The target is an archaeal type II toxin-antitoxin system toxin of the PemK/MazF family.

Target sequence: MGVFKEGDIVIGKVSFADSHIFKIRPTLIIVERFTSNDFVVLYITKTSYSDEYSIPIYANDIETGHIKYIPSYVRVNKPHILPRNKLYNKVAELKEEKMKQITEVWEKYRE

Starting nanobody, numbered sequentially along the chain: QVKLQESGGGLVQPGGSLRLSCASSVPLSSFIYMGWYRQAPGKQRELVAGIDIYGDIDYADSVKGRFTISRDDAKNTVFLQMNSLTTEDTAVYYCNAFNGEDEDADEYWGQGTQVTVSS

Predicted structure:
Amino acid sequence: MGVFKEGDIVIGKVSFADSHIFKIRPTLIIVERFTSNDFVVLYITKTSYSDEYSIPIYANDIETGHIKYIPSYVRVNKPHILPRNKLYNKVAELKEEKMKQITEVWEKYRE
Amino acid sequence: QVKLQESGGGLVQPGGSLRLSCASSVPLSSFIYMGWYRQAPGKQRELVAGIDIYGDIDYADSVKGRFTISRDDAKNTVFLQMNSLTTEDTAVYYCNAFNGEDEDADEYWGQGTQVTVSS
């Protein structure tokens, strides 16, 4: 198992509570929660939504690695909590400046 | 091109056993999650069993204790051992796998194999 941190884009298994329905998709780690030993992640999608919740990721926003679709979109209104064993391959890492942008927008919509 | 091919389906009496196989055209290490779904007439496709790259296994509640998923990396094959079959297990069984790069573009399905449990 690899070590994951905030700013990593990691393939995750996102389940709906108490069901066998899940999606396996790229996710952005926005918070590592040390006390509960899990991560808060945001969905990444290739679909462009015309709303205030989508932040595009361009090639210049990536520090290391690669994502399949450029641009892809982080959905700041789609947080999930995932334990480490639901995170698989790290595929990319965002630049620090991009992470600041995303985190600031996400903080506005936290409730 | 990734191809998944199921085999091992057929007609079996209640209480019987079958072993399904899913052969992959690429190494199983190419996938982060693979498994079996089934669809009975007039019902939604449902997960039966799955295994991830960590070896963690999901089973549907209705098959726990009767079905076993396993993999043979050397043969690029995933198996579903089905024991104590009932008529409720009658369905088309599909092999499924994810390589995990994109939620829709990186999902692969086999064509399905029919399992019929009948007296």
């Amino acid at each position: 198992m690899g070590v994951f941190k905030e700013g990593d884009i990691v393939i995750g298994k996102v389940s709906f509570a108490d069901s066998h329905i899940f999606k396996i998709r790229p996710t952005l780690i926005i918070v590592e929660r040390f006390t509960s030993n899990d991560f808060v992640v945001l969905y990444i999608t290739k679909t462009s939504y015309s709303d205030e919740y989508s932040i595009p990721i361009y090639a210049n926003d990536i520090e290391t690695g690669h994502i399949k679709y450029i641009p892809s979109y982080v959905r700041v209104n789609k947080p999930h909590i995932l334990p480490r064993n639901k995170l698989y391959n790290k595929v990319a890492e965002l630049k620090e400046e991009k992470m600041k942008q995303i985190t600031e927008v996400w903080e506005k919509y936290r409730e | 091109q990734v191809k998944l091919q199921e085999s091992g389906g057929g007609l079996v009496q209640p209480g019987g056993s079958l072993r399904l196989s899913c052969a992959s055209s690429v190494p199983l290490s190419s996938f982060i999650y693979m498994g079996w779904y089934r669809q009975a007439p007039g019902k939604q496709r449902e997960l039966v069993a799955g295994i991830d790259i960590y070896g963690d296994i999901d089973y549907a509640d209705s098959v726990k204790g009767r079905f076993t998923i396993s993999r043979d990396d050397a043969k690029n094959t995933v198996f579903l051992q089905m024991n104590s079959l009932t008529t409720e297990d009658t369905a088309v069984y599909y092999c499924n796998a994810f390589n995990g790069e994109d939620e829709d573009a990186d999902e692969y399905w086999g064509q399905g194999t029919q399992v019929t449990v009948s007296s």

All structures and binding outcomes here are computed rather than measured.

## Arginine at 56

Consider D to R at position 56 in CDR2, which is predicted to worsen binding. The aspartate only grazes the target's N85, whereas arginine rests against it and hydrogen-bonds to its backbone. But the pose shifts, and although CDR3 gains salt bridges, the binder's Y54 loses its contacts with target R84, N85 and L87. That loss seems to outweigh the gains.

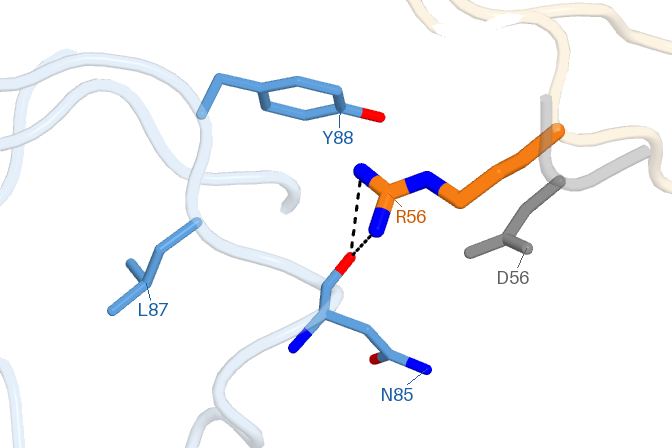
D to R at position 56 near N85, L87 and Y88, with the old side chain gray, the new one orange and target residues blue. Throughout, dashed lines are the polar contacts of just the one model drawn; the description keeps to bonds found in a majority of the models.

## Alanine at 58

Predicted affinity for the variant with D to A at position 58 drops sharply. This CDR2 aspartate forms a salt bridge with the target's K13, which a methyl group cannot do. No reliable complex emerges, suggesting that the charge pair helps locate the binder.

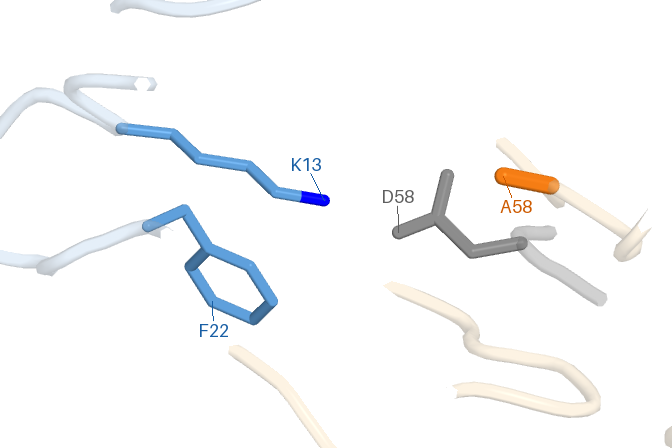
D to A at position 58, with target K13 and F22.

## Tryptophan at 52

The variant with D to W at position 52 is scored as strongly affinity-lowering in the prediction. The CDR2 aspartate lies against the target's Y88 and hydrogen-bonds to it. With tryptophan there is no trustworthy pose to inspect, but the indole plausibly crowds a spot suited to a small acceptor.

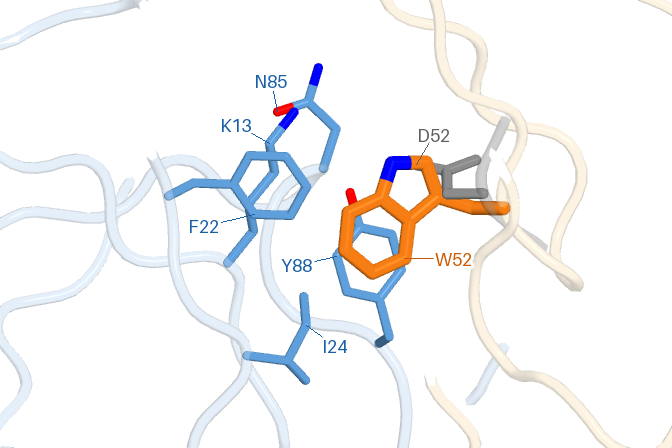
D to W at position 52, with target K13, F22, I24, N85 and Y88.

## Leucine at 32

It would seem that I to L at position 32 leaves predicted affinity about where it was. Either isomer lets CDR1 touch the target's I11 and Y88, so this greasy contact appears indifferent to where the side chain branches. The starting design remains the current lead.

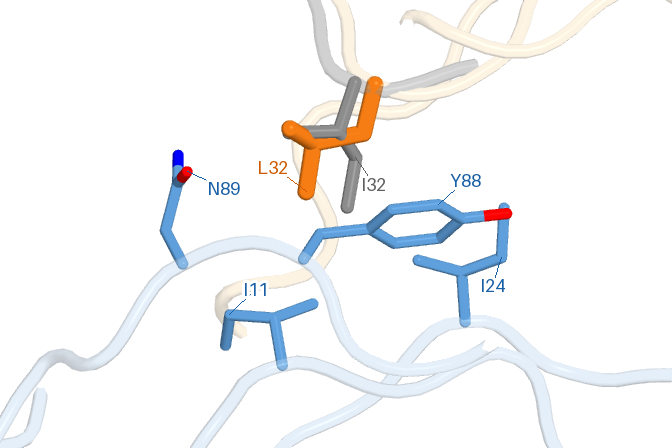
I to L at position 32, with target I11, I24, Y88 and N89.

## Tyrosine at 103

The thing to know about E to Y at position 103 is that it leaves the modelled interaction roughly as strong as before. The CDR3 glutamate pairs with the target's R25. Tyrosine instead lies against P26, I44, T45 and Y69 and hydrogen-bonds to S72. This looks like an even trade, and it is not kept.

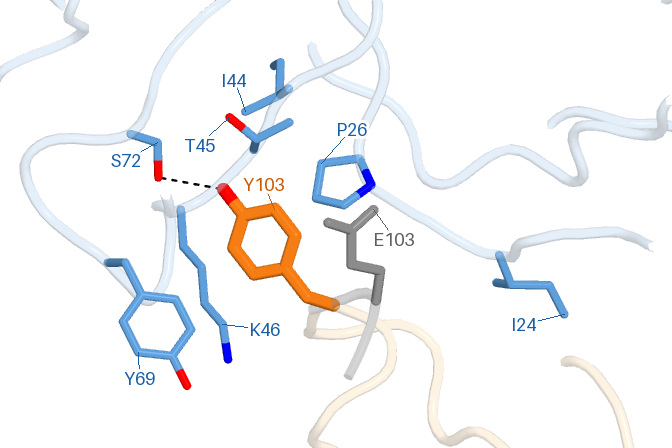
E to Y at position 103, with target I24, P26, I44, T45, K46, Y69 and S72.

## Glutamate at 100

G to E at position 100 probably impairs binding severely, according to the prediction. The CDR3 glycine just brushes the target's I11, and the variant yields no credible complex. A carboxylate beside that hydrophobic side chain would likely shed water with little in return.

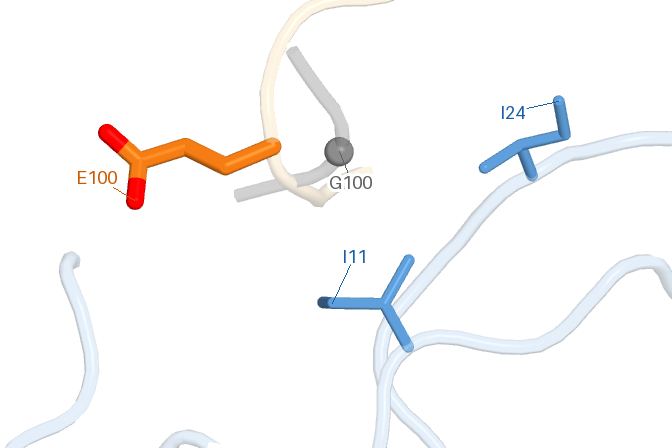
G to E at position 100, with target I11 and I24.

## Glutamate at 33

Consider Y to E at position 33, which is expected to make binding much worse. The CDR1 tyrosine rests on the target's strand residues F22 and I24. With glutamate, the binder cannot be placed with confidence, presumably because a charged group is poor cover for this nonpolar patch.

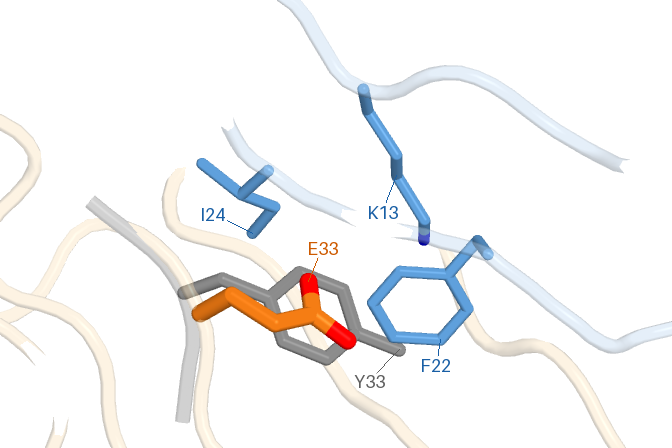
Y to E at position 33, with target K13, F22 and I24.

## Glutamate at 102

Predicted affinity for the variant with D to E at position 102 goes down. The CDR3 aspartate touches the target's Y69. Glutamate also reaches K68, and the binder's framework L47 meets target F22. These added contacts do not explain the decline.

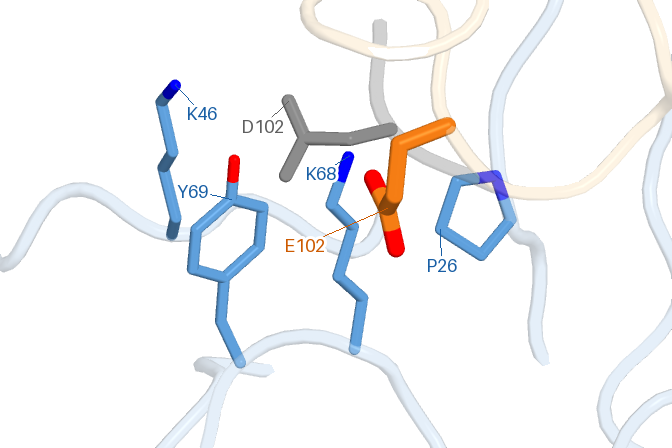
D to E at position 102, with target P26, K46, K68 and Y69.

## Asparagine at 104

The variant with D to N at position 104 is computed to be affinity-enhancing. The aspartate has only a glancing contact with the target's K46, while asparagine settles against K68 and Y69, and the binder's F98 gains target F22. Removing a charge from this very acidic CDR3 may let the loop sit more comfortably. This becomes the current lead.

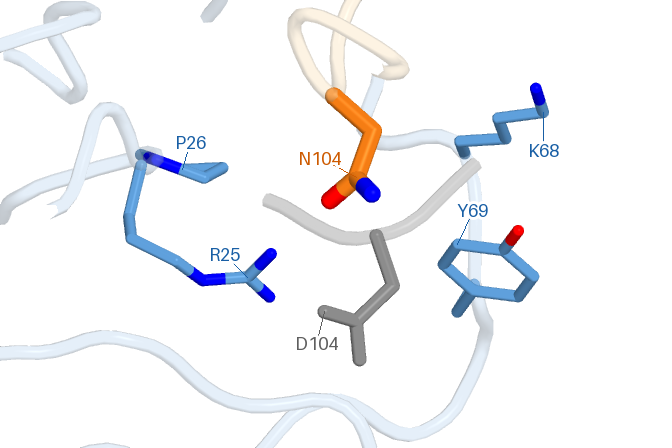
D to N at position 104, with the old binder laid onto the new pose beside target R25, P26, K68 and Y69.

## Asparagine at 58

It would seem that D to N at position 58 leaves predicted affinity far lower. Asparagine keeps aspartate's size and can hydrogen-bond, but it cannot form the salt bridge with the target's K13, and no dependable pose results. Together with the alanine variant, this points to the charge itself as what matters.

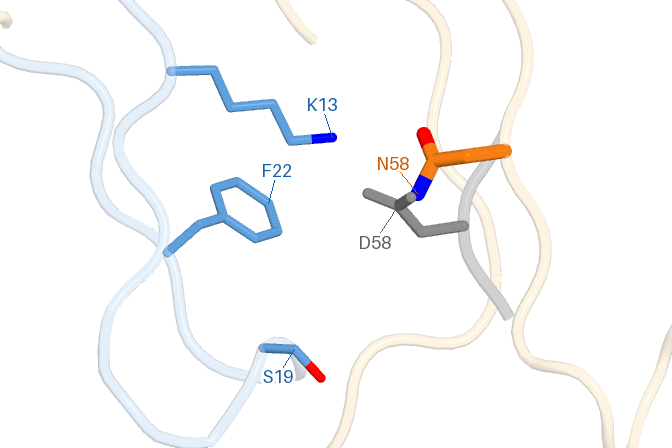
D to N at position 58, with target K13, S19 and F22.

## Glycine at 103

The thing to know about E to G at position 103 is that it strengthens the modelled interaction. In the current lead, the glutamate has moved to the target's H66 and V91, hydrogen-bonding to the histidine. Glycine instead makes a main-chain hydrogen bond with the backbone of target K68. The binder's D102 takes over H66 and its A105 reaches target I24, though F98 lets go of F22. Glycine's small size and flexibility probably allow this closer approach, and the change joins N104 in the current lead.

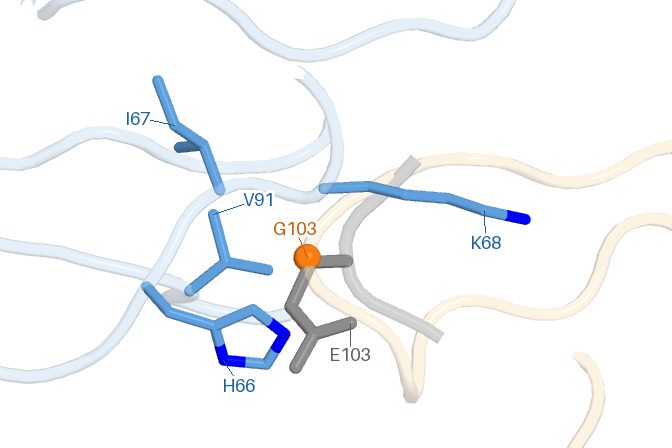
E to G at position 103, with target H66, I67, K68 and V91.

## Arginine at 54

Y to R at position 54 probably impairs binding, as modelled. The CDR2 tyrosine lies along the target's N85 and Y88 and hydrogen-bonds to R84 and the L87 backbone. Arginine keeps most of this and adds a bond to the N85 backbone, but loses R84. A flexible positive side chain near another arginine may be a poor substitute for the ring.

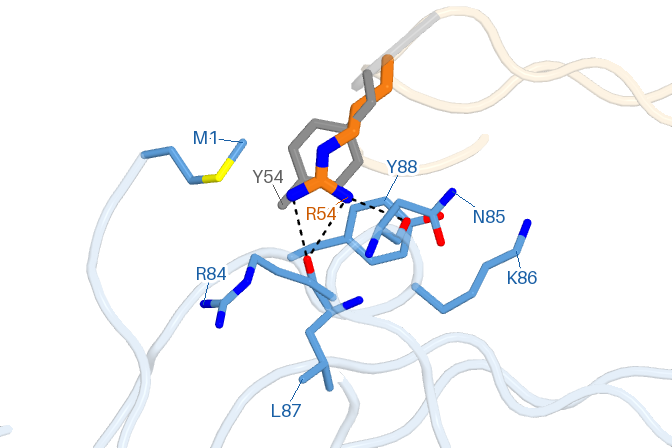
Y to R at position 54, with target M1, R84, N85, K86, L87 and Y88.

## Tyrosine in place of glycine at 103

Consider G to Y at position 103, which is predicted to worsen binding greatly. The ring lies against the target's H66 and V91, but the backbone bond to K68 disappears. The binder's D102 loses its hydrogen bond to H66 and its salt bridge with K68, and its Y33 loses target K13. Tyrosine was level with glutamate earlier, but it is now compared with glycine in a rearranged loop that seems to need the space.

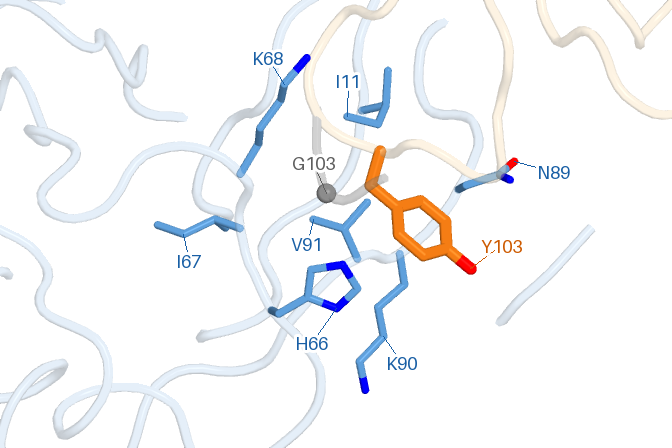
G to Y at position 103, with target I11, H66, I67, K68, N89, K90 and V91.

## Valine at 100

Predicted affinity for the variant with G to V at position 100 goes up. In the current lead, the glycine backbone hydrogen-bonds to the target's N89. Valine instead nestles against I11 and N89, and the binder's D56 gains a hydrogen bond to target N85. In exchange, binder I32 leaves I11, and D102 and G103 lose their bonds to target K68. Given the glutamate result, the site appears to welcome a compact nonpolar group. Valine is carried into the current lead.

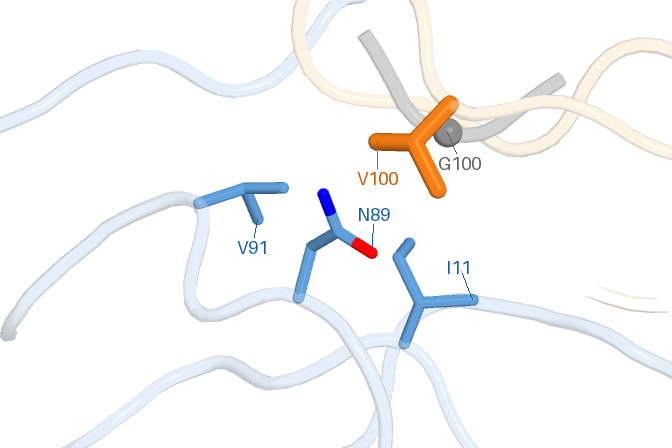
G to V at position 100, with target I11, N89 and V91.

## Leucine at 54

The variant with Y to L at position 54 comes out of the prediction as affinity-lowering. Leucine still touches the target's N85 and Y88, but gives up M1 and the hydrogen bond to the L87 backbone. The binder's D56 also loses N85, although D102 gains a backbone bond with target K68. With arginine also behind, tyrosine's combination of flat ring and hydroxyl looks the best fit.

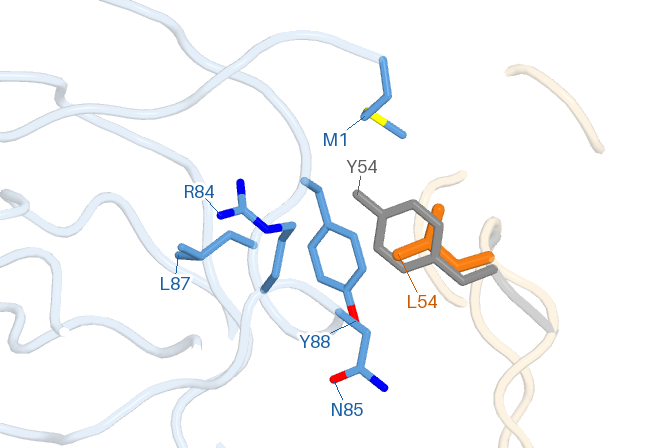
Y to L at position 54, with target M1, R84, N85, L87 and Y88.

## Asparagine at 102

It would seem that D to N at position 102 leaves predicted affinity essentially unchanged. The aspartate's hydrogen bond to the target's H66 gives way to a backbone bond with K68, which also forms a salt bridge with binder D106. The charge at 102 appears dispensable here, but the current lead keeps its aspartate.

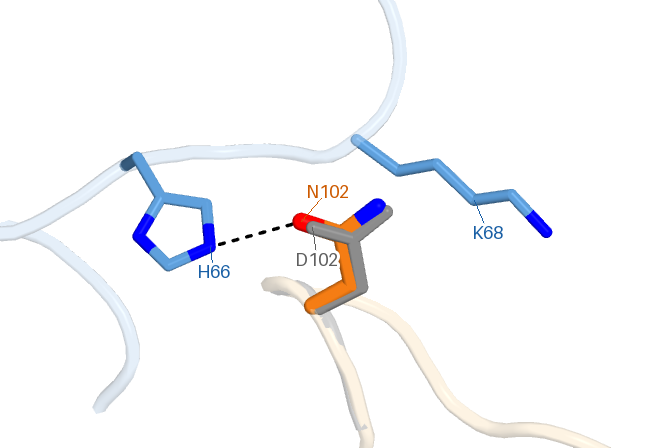
D to N at position 102, with target H66 and K68.

## What the target favors

The best design carries three CDR3 changes: D to N at position 104, E to G at position 103 and G to V at position 100. It has a confidently modelled interface and is predicted to bind far better than the start.

Final sequence: QVKLQESGGGLVQPGGSLRLSCASSVPLSSFIYMGWYRQAPGKQRELVAGIDIYGDIDYADSVKGRFTISRDDAKNTVFLQMNSLTTEDTAVYYCNAFNVEDGNADEYWGQGTQVTVSS

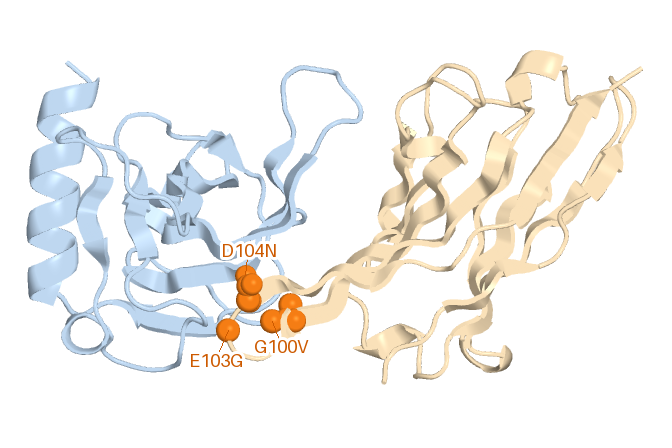
The final complex, with the target pale blue, the binder pale orange and the side chains that differ from the start as orange spheres.

The predictions favor keeping the CDR1 and CDR2 anchors: the aromatic Y33 over the target's F22 and I24, the small acceptor D52 against target Y88, the ring and hydroxyl of Y54 along the target's N85 to Y88 stretch, and the negative charge of D58 opposite target K13. Binder position 32 accepts either isoleucine or leucine.

In CDR3, they favor less acidity and a close fit: a compact hydrophobe at 100 against target I11, glycine at 103, a neutral amide at 104 beside target K68, and a short polar residue at 102. They argue against glutamate at 33, 100 or 102, a neutral residue at 58, bulky rings at 52 or 103, arginine at 54 or 56, and leucine at 54.